The target is HigB, a bacterial mRNA interferase, a toxin that cleaves messenger RNA. The binder is a nanobody of 118 residues, and both chains are numbered sequentially.

Target: MHIISQKKLRDFWTIQPKAELDLRKWYAFVRRCHWRNSADIKAVFATASFFRGNRVVFNIGGNNFRLVVKMVYQSFRVYVRFVGTHAEYDRIDAETI

Starting nanobody: EVQLVESGGGLVQPGGSLRLSCAASGYTFSGLWLGWYRQAPGKGREFVAAISRGGITFYADSVKGRFTISRDNSKNTVYLQMNSLRAEDTAVYYCAAADRRELFYAYWGQGTQVTVSS

The site on HigB runs from a short helix (S38 to V44) through the F45 to T47 loop, with strand residues F50 and N59 and the G61 to N63 loop alongside. At the start, the nanobody's CDRs cover the helix and the loop after it, while its framework residues Y37 and F47 meet target A43, and its D61 pairs with target R36.

All structures and effects here are computed from predicted complexes, and none is measured. Each round mutates the parent, the best design so far.

## Round 1

S52V in CDR2 comes with R101H and Y105E in CDR3. S52 and R101 only graze target K42 and G62, respectively, while Y105 packs against target A46. The set is predicted to impair binding severely, and no reliable pose emerges. Putting a carboxylate where a ring covered an alanine is a plausible cause, though the three effects cannot be separated.

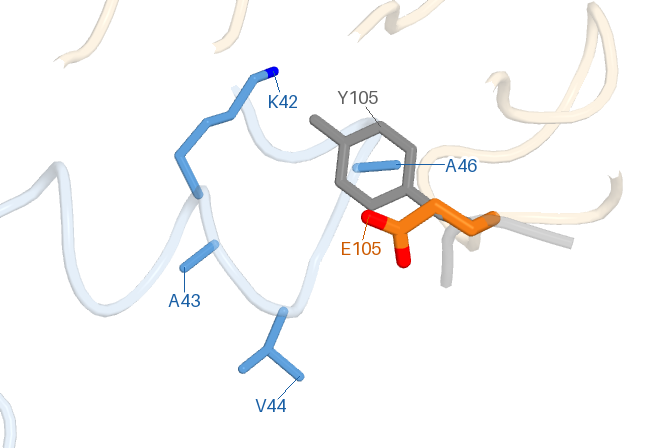
Y105E laid onto the parent's pose near target K42, A43, V44 and A46, with the old side chain gray, the new one orange and target residues blue. Dashes in these pictures mark polar contacts in a single prediction; the description keeps to bonds found in a majority of the models.

## Round 2

D99S changes a residue at the edge of target T47, and L103F enlarges one resting on target F45. The pair is predicted to be very damaging, leaving the complex without a convincing pose. The rigid ring may fit poorly here, or the aspartate may help shape CDR3.

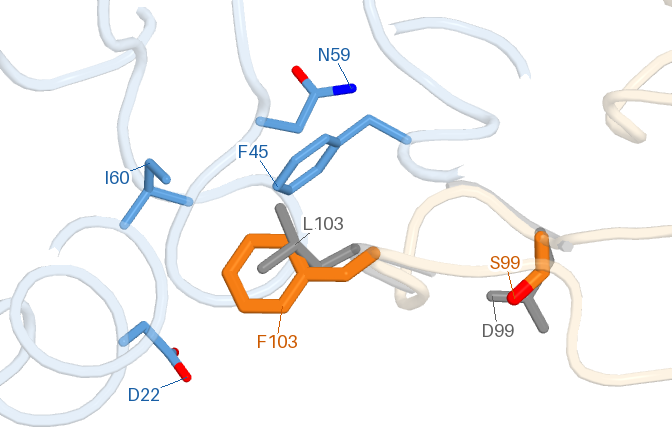
L103F and D99S, shown with target D22, F45, N59 and I60.

## Round 3

W33S removes a large CDR1 ring that lies against target A46 and T47. This is predicted to improve binding, and the variant becomes the parent.

The serine hydrogen-bonds to the backbone of target A46. Binder F58 gains packing on target S38 and A39, and the backbone of binder R100 bonds to target N59. Gains this far apart suggest that the tryptophan was keeping the surfaces from settling together.

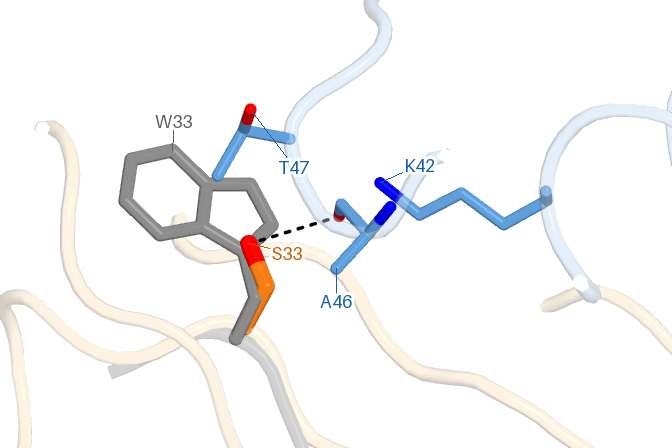
W33S beside target K42, A46 and T47.

## Round 4

R100L replaces an arginine that bonds through its backbone to target N59 and sits near the like charge of target R66. Y105W replaces a tyrosine that packs on target A46 and bonds to the backbone of target K42. Together they are predicted to be advantageous, and both are carried forward.

L100 keeps the backbone bond, sheds the charge and packs on target N63. W105 bonds to the backbones of target K42 and A43 and covers target V44 as well as A46. Less repulsion and a broader ring could both contribute.

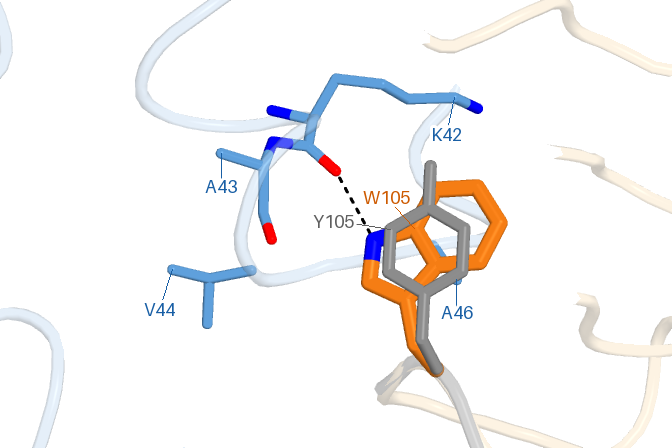
Y105W with target K42, A43, V44 and A46.

## Round 5

F58L alters the CDR2 ring spanning target S38, A39, K42 and F50. With it come D99I, on the fringe of target T47, and R101P, at a residue lying against target G62. The combination is predicted to impair binding heavily and yields no dependable pose. Leucine offers less flat surface and proline restricts the backbone, so there is more than one suspect.

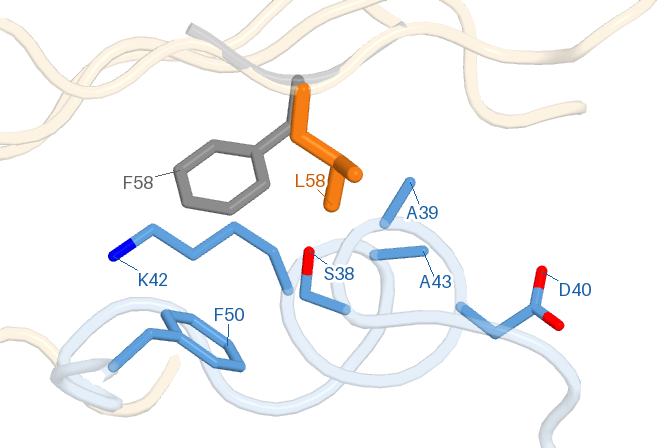
F58L laid onto the parent's pose, with target S38, A39, K42, A43 and F50.

## Round 6

W105M exchanges the indole that covers target V44 and A46 and bonds to the target's helix backbone. On its own it is predicted to be highly damaging, with no well-defined pose. Methionine is hydrophobic but has neither a ring nor a side-chain hydrogen-bond donor, both of which tyrosine and tryptophan supply.

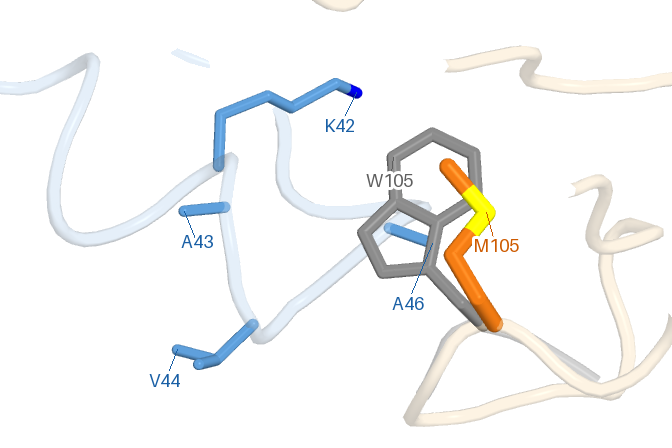
W105M near target K42, A43, V44 and A46.

## Round 7

S33M replaces the serine bonded to the backbone of target A46. Y59M and D99K change residues that merely brush target A39 and T47, respectively. Predicted binding is strongly impaired.

M59 and K99 remain marginal. M33 packs on target A46 and T47 as the tryptophan did, and binder F58 loses target S38 and A39. This reverses gains from round 3, which points to bulk at position 33 without isolating it.

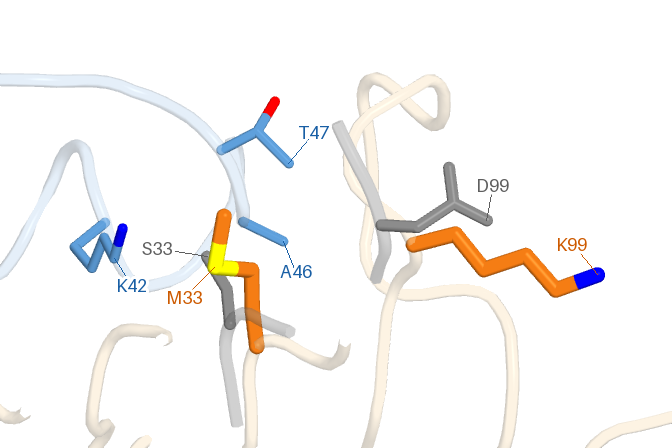
S33M and D99K with target K42, A46 and T47.

## Round 8

S33Y again replaces the serine bonded to target A46, now with R53F and Y59E at residues that skim target T47 and A39, respectively. These mutations are predicted to do substantial damage.

Y33 packs on target A46 and T47, while F53 and E59 make no stable contact. Some packing appears elsewhere, including binder F104 on target F29, but binder L100, E102 and L103 lose their backbone bonds to target N59, T47 and A46. The tyrosine may be pushing CDR3 out of register.

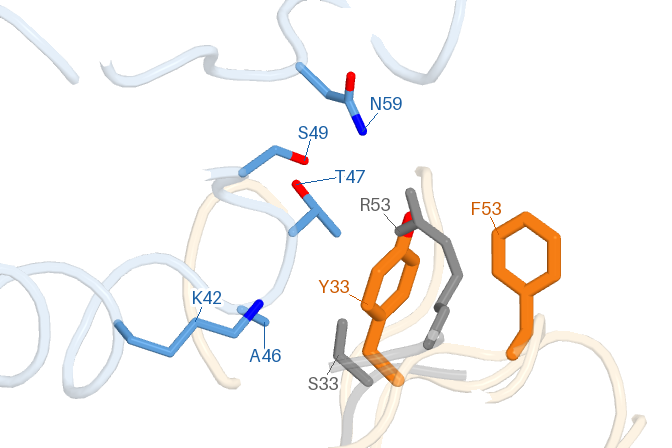
S33Y and R53F with target K42, A46, T47 and N59.

## Round 9

R53S and A98S change residues in glancing contact with the target's A46 and T47 stretch. L103A trims a leucine that packs on target D22 and F45 and pairs backbone to backbone with target A46. The set is predicted to impair binding.

S53 has no lasting contact, and S98 packs on target A46. A103 keeps target F45 and adds a backbone bond to target T47, but gives up D22. Binder S33 gains a bond to target K42, while L100 and R101 lose target N59 and G62. The lost contacts apparently outweigh the new ones.

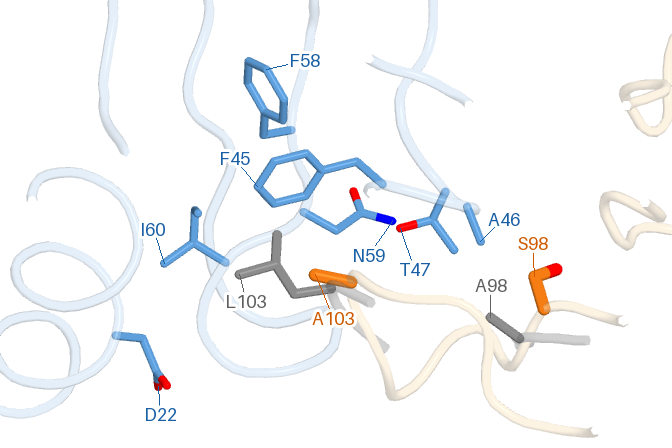
L103A and A98S with target D22, F45, A46, T47 and N59.

## Round 10

R101S shortens the arginine resting on target G62. It is predicted to be tolerated, with about the same result as the parent, which stays.

The serine hardly reaches target G62. Binder L100 gains packing on target T47, while the backbone bonds from L100 and L103 to target N59 and A46 disappear. In this parent the arginine seems dispensable.

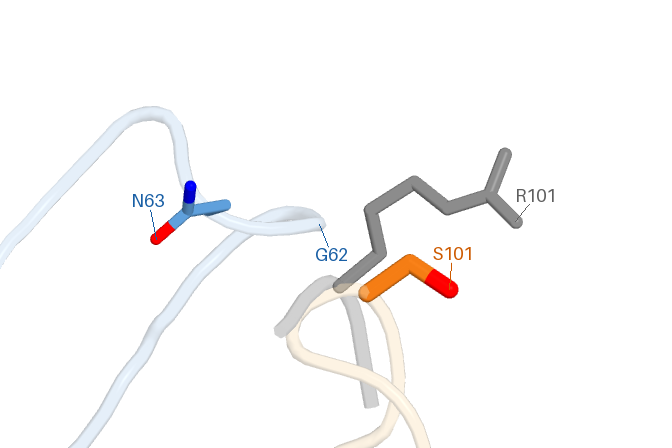
R101S next to target G62 and N63.

## Round 11

Y59I and D99Y change residues peripheral to target A39 and T47, respectively. L103T replaces the leucine that contacts target D22, F45 and A46. The trio is predicted to improve binding and becomes the parent.

I59 stays peripheral, and Y99 makes no consistent contact. T103 keeps the F45 packing and A46 backbone pairing on the target, and adds a hydrogen bond to the backbone of target N59. Binder R101 moves from target G62 onto N59 and N63, near the like charge of R66, while binder S33 and L100 lose their hydrogen bonds. Threonine's mix of methyl and hydroxyl is an attractive explanation, but its share is not isolated.

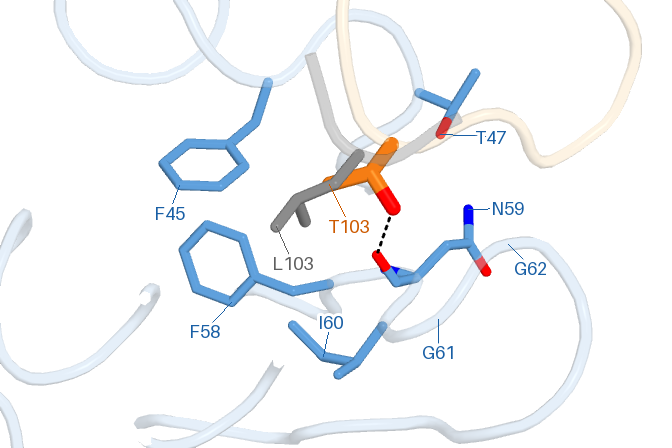
L103T with target F45, T47, N59, I60 and G62.

## Round 12

S33F enlarges a serine now just touching target A46 and T47. F58G deletes the ring over the target's helix and F50, and F104Y adds a hydroxyl to the ring on target V44 and F45. The predicted damage is severe, and no credible pose remains. Crowding, lost packing and a buried hydroxyl are all possible causes.

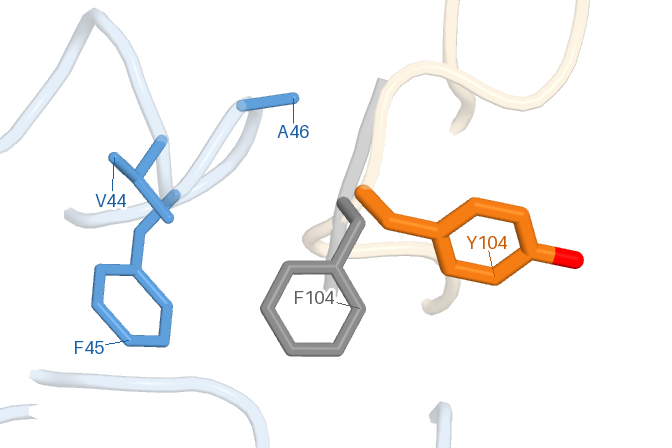
F104Y laid onto the parent's pose beside target V44, F45 and A46.

## Round 13

R101T replaces the arginine on target N59 and N63, and T103M the threonine that packs on target F45 and bonds to the backbones of target A46 and N59. The pair is predicted to be damaging.

T101 packs on target G62. M103 keeps target F45 and A46 and reaches D22 and W26, but loses the N59 bond. Binder S33 regains its bond to target A46, and L100 packs on target N59. The extra packing may not repay the lost polar anchor, although position 101 could also be responsible.

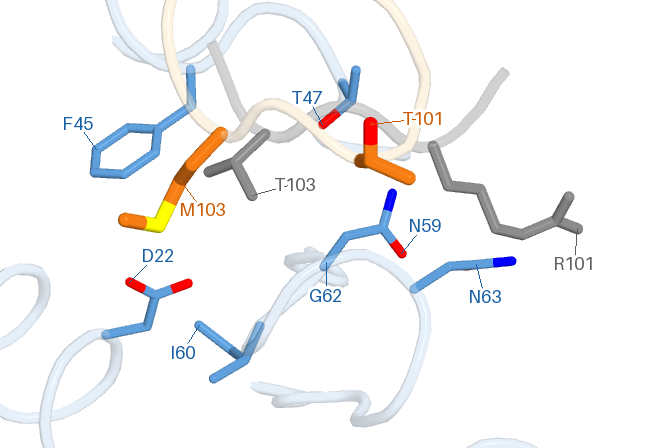
T103M and R101T with target D22, F45, N59, G62 and N63.

## Round 14

S33T adds one methyl group to the serine at the margin of target A46 and T47. The change is predicted to impair binding.

T33 contacts target K42, A46 and T47 only lightly. Binder L100 regains its bond to target N59, but R101 leaves that residue and the vicinity of R66, and binder W105 loses target V44. Even a small branch here seems enough to shift CDR3.

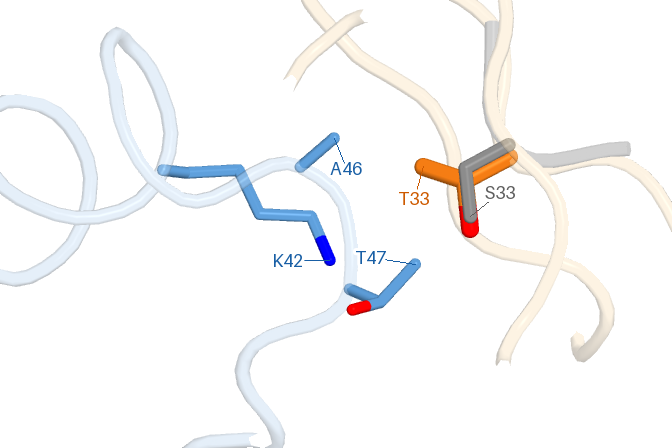
S33T beside target K42, A46 and T47.

## Round 15

S52E places an acid where serine grazes target K42, and F58L again replaces the ring on target S38, A39, K42 and F50. Binding is predicted to be badly impaired, with no trustworthy pose. Any attraction to the lysine appears insufficient, and losing the ring is a likely, though unisolated, cause.

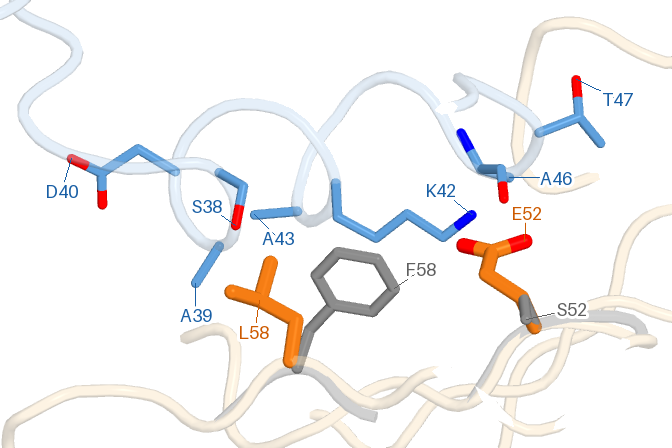
F58L and S52E laid onto the parent's pose, with target S38, A39, K42, A46 and T47.

## Round 16

F58Y adds a hydroxyl to that same ring, and A98D charges an alanine just within reach of target A46 and T47. This is predicted to be very damaging, and the pose is again unresolved. Either polar group might be costly to bury.

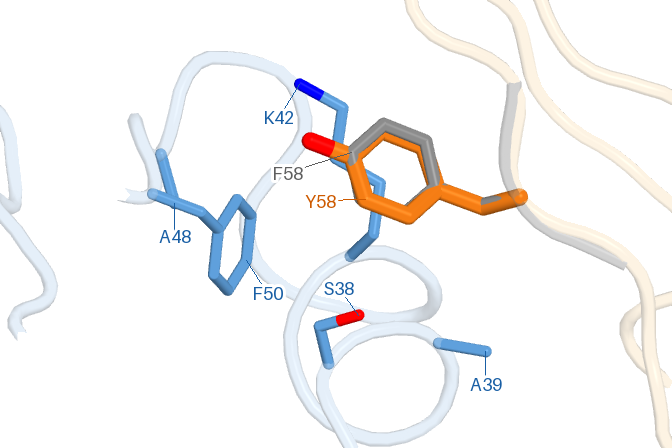
F58Y with target S38, A39, K42, A48 and F50.

## Round 17

E102D shortens a glutamate whose backbone bonds to target T47. The mutation is predicted to impair binding. D102 keeps that bond and binder S33 regains its bond to target A46, so the contacts do not explain the loss.

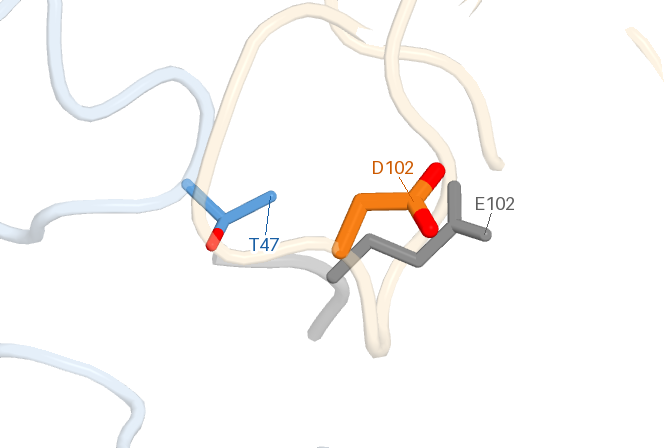
E102D next to target T47.

## What the predictions favor

The best design comes from round 11 and carries W33S, Y59I, D99Y, R100L, L103T and Y105W. It is predicted to bind far better than the start, with moderate confidence in the interface.

Final nanobody: EVQLVESGGGLVQPGGSLRLSCAASGYTFSGLSLGWYRQAPGKGREFVAAISRGGITFIADSVKGRFTISRDNSKNTVYLQMNSLRAEDTAVYYCAAAYLRETFWAYWGQGTQVTVSS

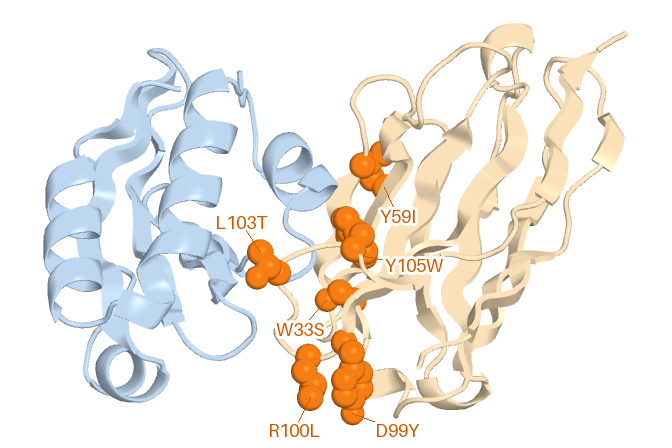
The whole final complex, with the target pale blue, the binder pale orange and side chains that differ from the start as orange spheres.

The predictions favor aromatic cover for HigB's helix and the residues just beyond it. Binder F58 spans target S38, A39, K42 and F50, framework Y37 and F47 hold target A43, and binder F104 covers target V44 and F45. Binder position 105 suits a ring that also donates a hydrogen bond, as tryptophan does.

They also favor hydrogen bonds to the target's backbone and loop. Binder E102 bonds to target T47, while the small, polar T103 engages target A46 and N59 and packs on F45. Binder position 33 does best as serine, apparently because it leaves room. Binder R101 adds packing on target N59 and N63 despite nearby R66, though serine is tolerated there in an earlier parent.

The clearest things to avoid in the binder are bulk or branching at 33, loss of the ring at 105 and aspartate at 102. Every variant replacing F58 also fares far worse, always alongside other mutations, so keeping that phenylalanine is the cautious choice.